# Side-chain replacements in a nanobody against a bacterial CENP-V/GFA domain-containing protein

Target sequence: MAEEMLNTLTLQGSCHCGAVTLTLPSMPETATKCNCSLCRRLGVLCAYYPFGTVRIEGHPEHTVDYVWGDKSLRTVRCKICGCATHWEPIDGELGSRHGVNLNNFDPRLQELVKVRHFDGADTWTFID

Starting nanobody: ELQLVESGGGLVQAGGSLTVSCAASGRTEDISLMGWSRQAPGKERELVAGISVFGNTMYADSVKGRFTISRDNAKNTLYLQMNSLKPEDTAMYYCAAYTSAGLSPRDADYFDYWGQGTQVTVSG

A model of the two together, with the target as the first chain:
């Protein structure tokens, strides 16, 4: 079951309308659910990768961004269907990372990851 | 286990060119990012260049336009072509690889494999 699932599971996801696609370089081992005011409203499940290692097509042509808080990151969504796709640093330099909303991928991918809860609203630490 | 072995370092005159190589062996199928770091005497290690499994390249500002990173996937070999070398490029050059999907909302060093380094010395 796990081996057959991995053989058929794609590391490619997309927003609902398909205008933005994302390809992961590897299976995520864990995913982060953050309770900060923005993440809670977006309802996202984030996997992090080194910046430039996730192939993202349709960005920036079909996306809009939102910058808030300390203004170090932009949250990105499809401008057509509104799905949150990823987060990236404002200054995407070598050594930085970006986050990917795993809800844009095959739901079976999420069965293979360990979800961790991050208290972004208050302590900036993992709860679990 | 993944192993990284650098080669090709040496002495070169300022303005010259040099290519360093990194051979990867072992569990290479899990590599999603490879890169070069360098460390000059008395300085902190700095990232110089990176290349993802999808071919995306990234460079430090100090080397943009002079250095080119490339990878031969069939040979599992990473290259750094260094042109227009300056004395300040003198350093030990380390090959590095990222193989895990480490997840953290905070900044962290994510390279988990490193080579022993190859010395590049630029004179004049």
């Amino acid at each position: 079951m796990a081996e057959e699932m991995l053989n058929t599971l794609t590391l490619q996801g997309s927003c609902h309308c398909g205008a933005v696609t994302l390809t992961l370089p590897s299976m995520p081992e864990t995913a982060t659910k953050c309770n900060c005011s923005l993440c809670r409203r977006l309802g996202v499940l984030c996997a992090y990768y080194p910046f430039g290692t996730v192939r993202i097509e349709g960005h920036p042509e079909h996306t809009v961004d939102y910058v808030w808080g300390d203004k170090s990151l932009r949250t990105v969504r499809c401008k057509i269907c509104g799905c949150a796709t990823h987060w990236e640093p404002i200054d995407g330099e070598l050594g930085s990372r970006h986050g990917v909303n795993l809800n844009n991928f095959d739901p079976r991918l999420q069965e293979l990851v360990k979800v961790r809860h991050f208290d972004g609203a208050d302590t900036w630490t993992f709860i679990d | 286990e993944l192993q990284l072995v650098e080669s090709g370092g040496g002495l070169v005159q300022a303005g010259g060119s040099l290519t360093v190589s990194c051979a990867a062996s072992g569990r290479t199928e899990d590599i999603s990012l490879m890169g070069w770091s360098r460390q000059a005497p008395g300085k902190e290690r700095e990232l110089v260049a990176g290349i993802s499994v999808f071919g995306n390249t990234m460079y430090a500002d100090s080397v943009k336009g002079r250095f080119t990173i490339s990878r031969d996937n069939a040979k599992n070999t990473l290259y750094l072509q260094m042109n227009s070398l300056k004395p300040e490029d003198t350093a030990m050059y380390y090959c590095a690889a990222y193989t895990s999907a480490g997840l953290s909302p905070r900044d962290a060093d994510y390279f988990d494999y490193w080579g022993q380094g190859t010395q590049v010395t630029v004179s004049g």

The target site spans strands and loops. The nanobody's CDR1 and CDR2 cover target Pro25 and the stretch from Pro50 to Thr53, while its framework meets target Leu94. CDR3 reaches target Arg97 and an aromatic patch formed by Tyr48, Phe118 and Phe126.

All structures and binding effects here are computed, not measured. Residues are numbered sequentially along each chain, not by an antibody scheme. Each mutant is built on, and compared with, the best design so far, called the working design.

## A101L and P105L

In CDR3, Ala101 touches target Pro28, and Pro105 sits on the aromatic patch. For A101L with P105L, the model expects binding to fall. It cannot place the mutant reliably, so the new contacts are unknown. Losing proline's rigidity may loosen the loop, though either leucine could be responsible.

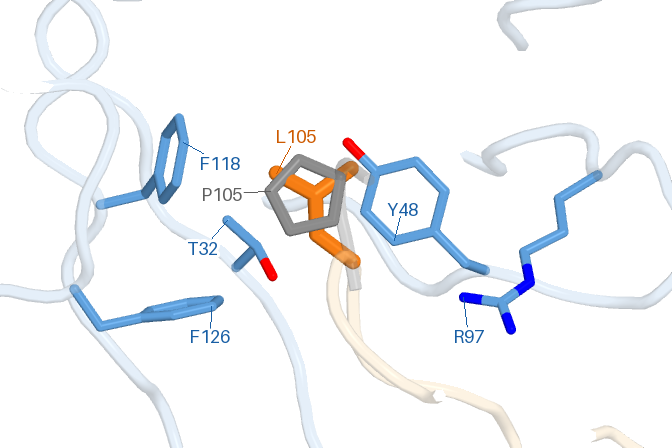
P105L beside target Tyr48, Phe118 and Phe126, with the old side chain gray, the new one orange and target residues blue. Only one of the repeated predictions is pictured each time, with dashes for its possible hydrogen bonds; a bond that most other predictions lack is treated as absent in the text.

## L33F and Y110W

Leu33 in CDR1 rests on target Pro50 and Thr53. Tyr110 in CDR3 also meets Pro50 and hydrogen-bonds to the backbone of target Gly95. The predicted outcome for L33F with Y110W is a loss of binding. No dependable structure emerges, but larger rings may crowd the space around Pro50.

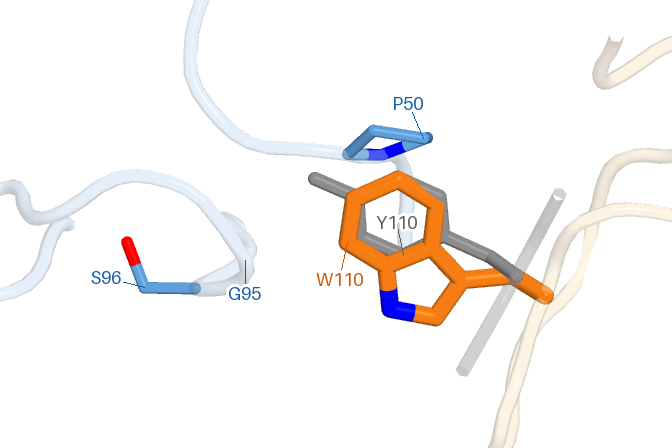
Y110W with target Pro50, Gly95 and Ser96.

## V53Y

Val53 in CDR2 lies against target Pro25. With V53Y, modelled binding gets worse. The mutant's placement is uncertain; a plausible reading is that a spot suited to compact valine cannot accommodate a phenol ring.

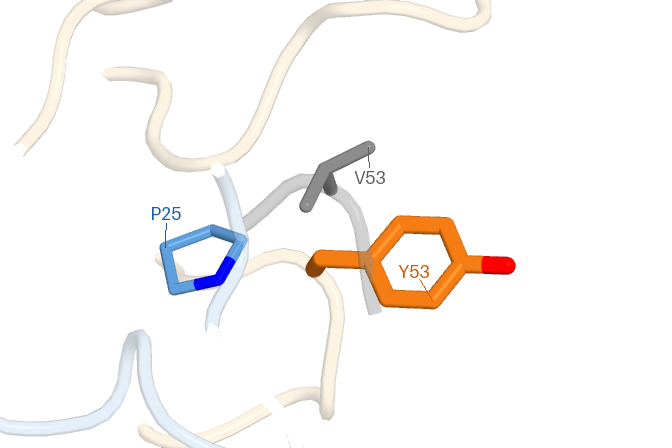
V53Y next to target Pro25.

## S32I and A108G

Ser32 in CDR1 touches target Pro25, and Ala108 in CDR3 grazes target Arg97. Predicted binding for S32I with A108G is far stronger, and this mutant becomes the working design. Ile32 keeps Pro25 and adds target Ser26 and Thr53, while the Gly108 backbone hydrogen-bonds to Arg97. Isoleucine probably buries more nonpolar surface, and glycine may let the backbone turn toward the arginine. Their contributions cannot be separated.

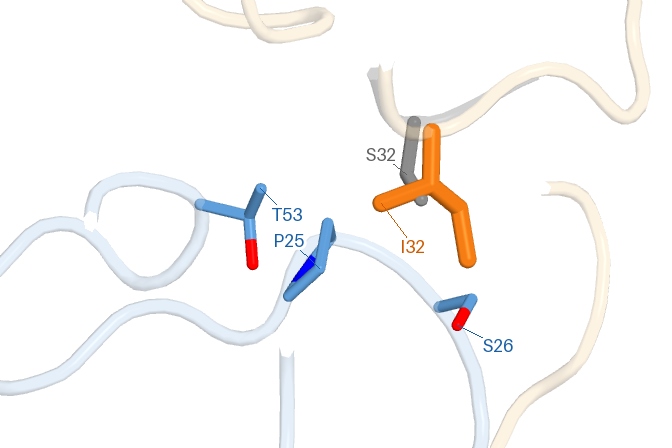
S32I among target Pro25, Ser26 and Thr53.

## G102A and S104Y

In CDR3, Gly102 brushes target Tyr48, while Ser104 touches target Phe126 and bonds through its backbone to target Arg97. For G102A with S104Y, the model expects binding to drop. Tyr104 keeps Phe126 but loses the hydrogen bond, and Ala102 only skims target Glu29. Binder Leu103 also loses its backbone bond to Tyr48, suggesting that added bulk displaces the loop.

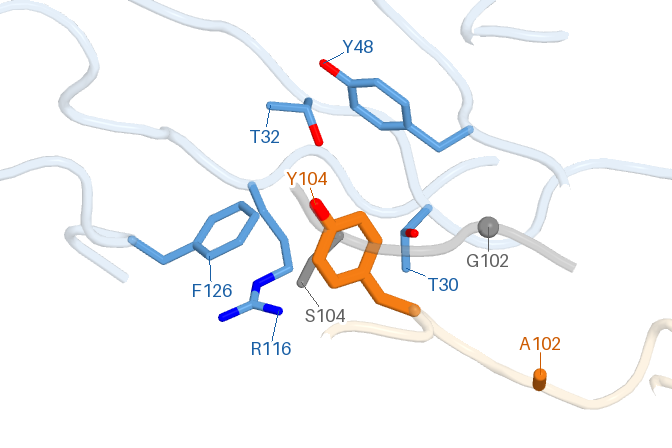
S104Y and G102A near target Thr30, Tyr48 and Phe126, with the old binder laid onto the new pose.

## S104D

This replacement puts a carboxylate on the same CDR3 position, beside target Arg97 and Phe126. The computed outcome for S104D is a gain in binding, and it is carried forward. Asp104 preserves the serine's contacts, and binder Arg106 now leans on Phe126. No new salt bridge appears, so the aspartate may act indirectly, by steadying the loop or complementing nearby positive charge.

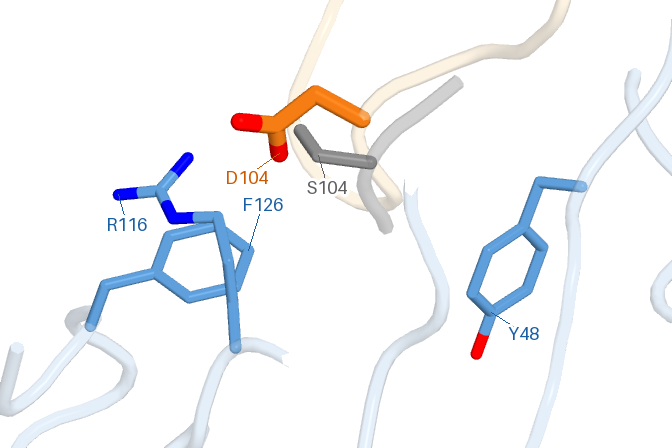
S104D with target Tyr48, Arg116 and Phe126.

## I32S and P105F

Binder Ile32 contacts target Pro25, Ser26 and Thr53, and binder Pro105 contacts target Tyr48 and Phe126. When it comes to I32S with P105F, predicted binding gets worse. Ser32 retains only Pro25, while Phe105 keeps Tyr48 and trades Phe126 for target Phe118. Thinner CDR1 packing, a less rigid CDR3 or both could account for this.

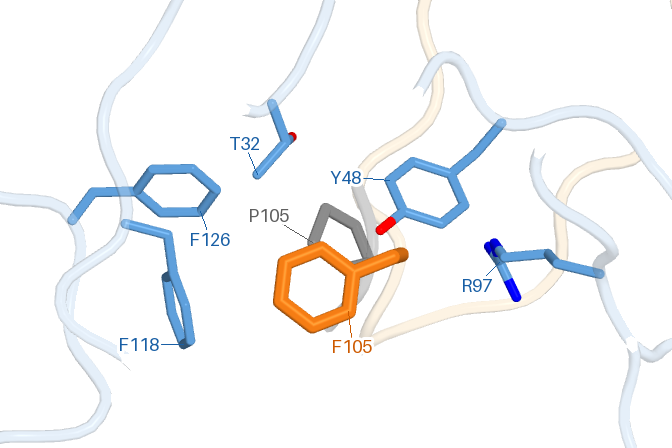
P105F against target Tyr48, Phe118 and Phe126.

## G102V and D107W

In CDR3, Gly102 lightly touches target Tyr48, and the Asp107 backbone hydrogen-bonds to target Arg97. Modelled binding for G102V with D107W is far weaker. Both new residues make only glancing contacts, and that hydrogen bond disappears, as does binder Arg106's contact with target Trp124. The bulkier residues probably distort the loop without finding a surface to cover.

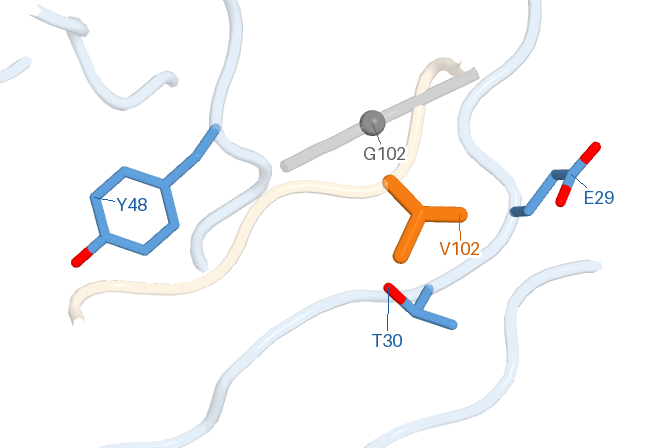
G102V near target Glu29, Thr30 and Tyr48.

## G102I and R106N

Binder Gly102 has little contact beyond the edge of target Tyr48, whereas binder Arg106 stretches across target Phe118, Trp124 and Phe126. For G102I with R106N, the model expects binding to fall. Neither new residue holds a steady contact. Asparagine is probably too short to span the rings, and isoleucine may restrict a backbone that needs glycine's freedom.

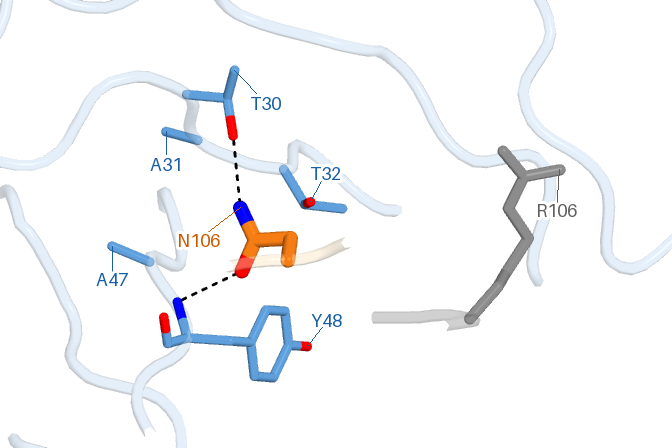
R106N with target Thr30, Thr32 and Tyr48, the old binder superposed on the new pose.

## D104G

Binder Asp104 touches target Phe126 and makes a backbone hydrogen bond to target Arg97. The predicted outcome for D104G is a loss of binding. Gly104 only grazes these residues, and binder Leu103 leaves target Pro50. A new salt bridge between binder Asp107 and target Arg116 does not compensate. Glycine may make this part of CDR3 too flexible.

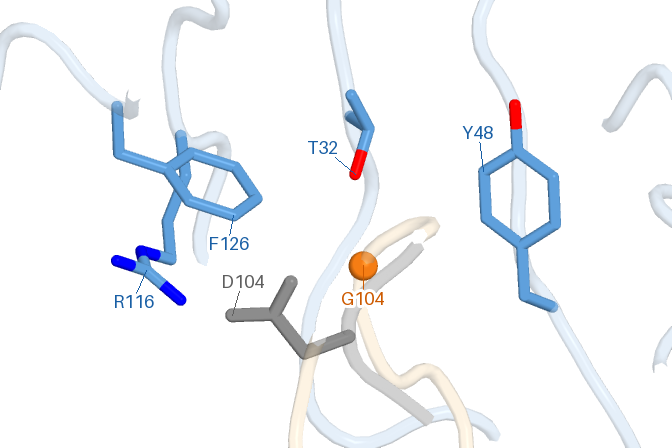
D104G beside target Tyr48, Arg116 and Phe126.

## G50M and R106M

Gly50 in CDR2 just reaches target Leu94, and binder Arg106 covers target Phe118, Trp124 and Phe126. With G50M and R106M, computed binding gets worse. Met50 settles against Leu94 and Met106 keeps the aromatic contacts, but binder Met58 leaves target Gly52 and binder Asp104 loses its bond to target Arg97. These disturbances may outweigh the added packing.

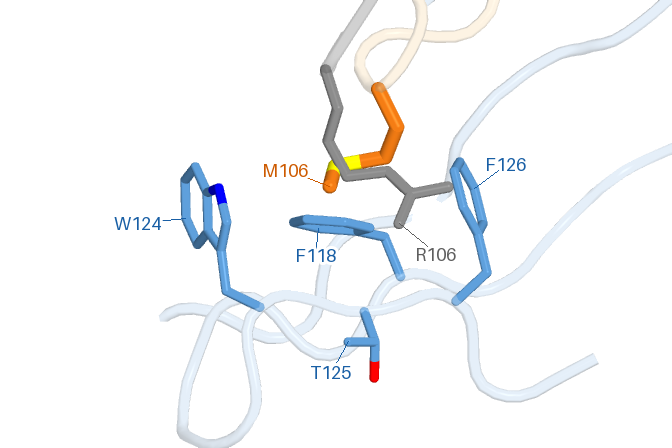
R106M across target Phe118, Trp124 and Phe126.

## S52F

Ser52 in CDR2 sits against target Thr53. Predicted binding for S52F is far weaker than for the working design. Phe52 touches target Gly52 and Thr53, but binder Leu33 loses Thr53, and binder Met58 exchanges Gly52 for target Glu93. The ring appears to wedge into a snug region at its neighbours' expense.

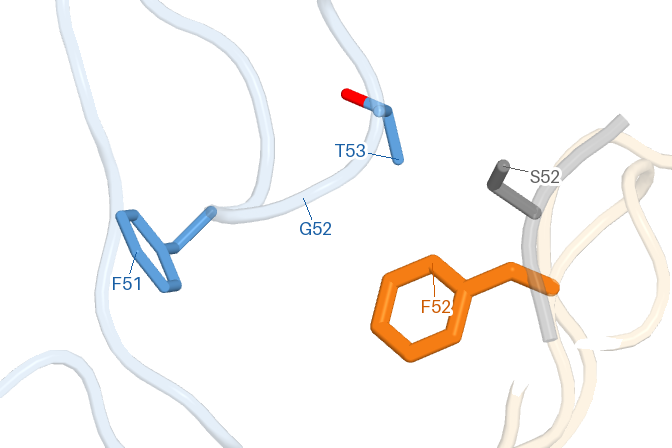
S52F with target Phe51, Gly52 and Thr53.

## A101R and L103Y

In CDR3, Ala101 now touches target Glu29. Leu103 nestles among target Tyr48, Tyr49, Pro50 and Arg97, bonding backbone to backbone with Tyr48. For A101R with L103Y, the model expects binding to fall sharply. Arg101 runs along target Ser26 to Glu29 and new hydrogen bonds form, but Tyr103 keeps only its backbone bond. The added contacts probably cannot repay the loss of leucine's close hydrophobic fit, though neither replacement is tested alone.

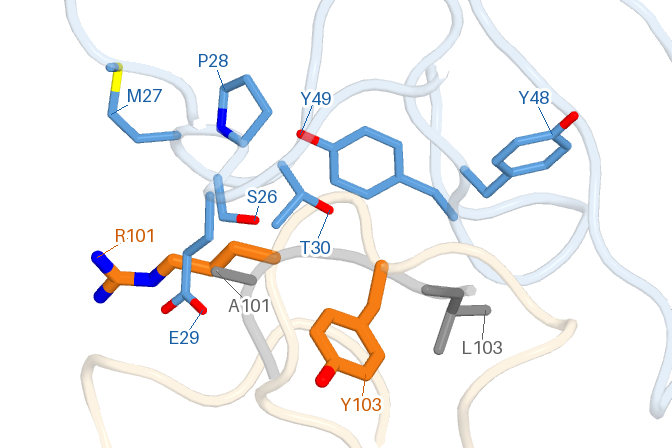
L103Y and A101R with target Ser26 to Thr30, Tyr48 and Tyr49.

## Y98T and S100G

In CDR3, Tyr98 rests on target Pro50, and Ser100 skims target Ser26. The computed outcome for Y98T with S100G is a gain in binding, and both join the working design. The new residues hardly touch the target. However, binder Ile32 shifts from target Ser26 and Thr53 onto Pro50, and binder Tyr110 gains a hydrogen bond to the backbone of target Ser96. Smaller residues may let the loops seat better, even though binder Leu103 loses target Arg97 and binder Arg106 approaches the like-charged target Arg116.

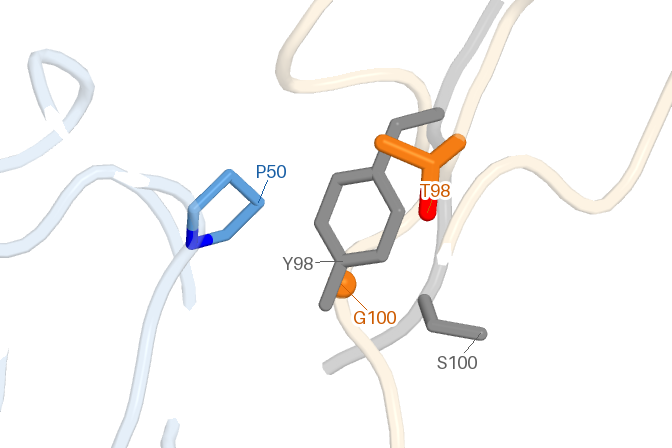
S100G and Y98T around target Pro50.

## I32Y

Binder Ile32 now lies against target Pro25 and Pro50. With I32Y, predicted binding gets far worse. The model finds no trustworthy arrangement, so contacts cannot explain the result, but tyrosine may be too large to fit beside the prolines.

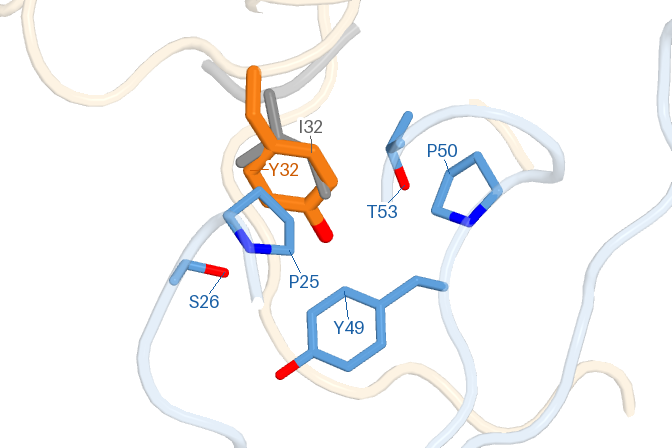
I32Y near target Pro25, Tyr49 and Pro50.

## I32M and G102H

Binder Ile32 touches the same prolines, while binder Gly102 brushes target Glu29 and Thr30. Modelled binding for I32M with G102H is far weaker. Met32 keeps the prolines and adds target Tyr49, His102 merely grazes Glu29, and binder Val53 loses target Pro25. These modest shifts do not readily explain so large a drop; strain from replacing the glycine is one possibility.

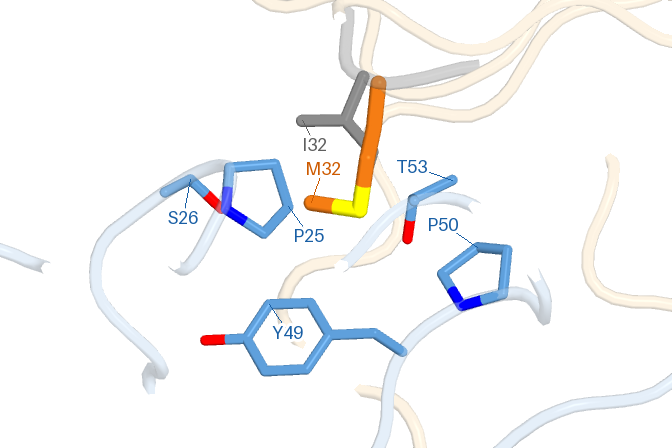
I32M among target Pro25, Tyr49 and Pro50.

## The design with S32I, Y98T, S100G, S104D and A108G

The best design of the series carries these five replacements. It is predicted to bind far better than the start, and its interface is modelled with confidence.

Final sequence: ELQLVESGGGLVQAGGSLTVSCAASGRTEDIILMGWSRQAPGKERELVAGISVFGNTMYADSVKGRFTISRDNAKNTLYLQMNSLKPEDTAMYYCAATTGAGLDPRDGDYFDYWGQGTQVTVSG

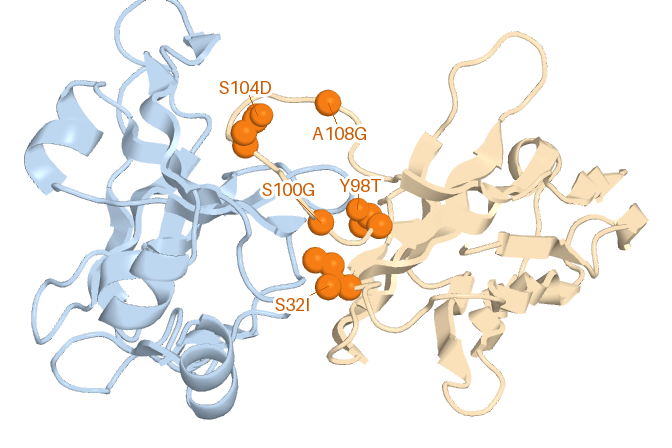
The whole final complex, with the target pale blue, the binder pale orange and side chains that differ from the start as orange spheres.

## What this target wants from a binder

Around target Pro25, Tyr48 and Pro50, the predictions favor moderately sized aliphatic side chains: binder Ile32, Leu33, Val53 and Leu103. Binder Phe54, Met58 and Tyr110 extend this packing, Asn56 and Tyr110 bond to the target backbone, and framework Lys64 pairs with target Glu93.

At the target's aromatic patch and Arg97, they favor a CDR3 with short, polar Asp104, rigid Pro105, long Arg106 and flexible Gly108, combining contacts on the rings with backbone hydrogen bonds. Small residues at binder positions 98 and 100 are favored as a pair.

The predictions argue against aromatic rings at binder positions 32, 52 and 53, and against glycine at 104. Every mutant that replaces binder Gly102 or Pro105 also fares worse, although always alongside another change. Judge a larger side chain by what its neighbours lose as well as by what it gains.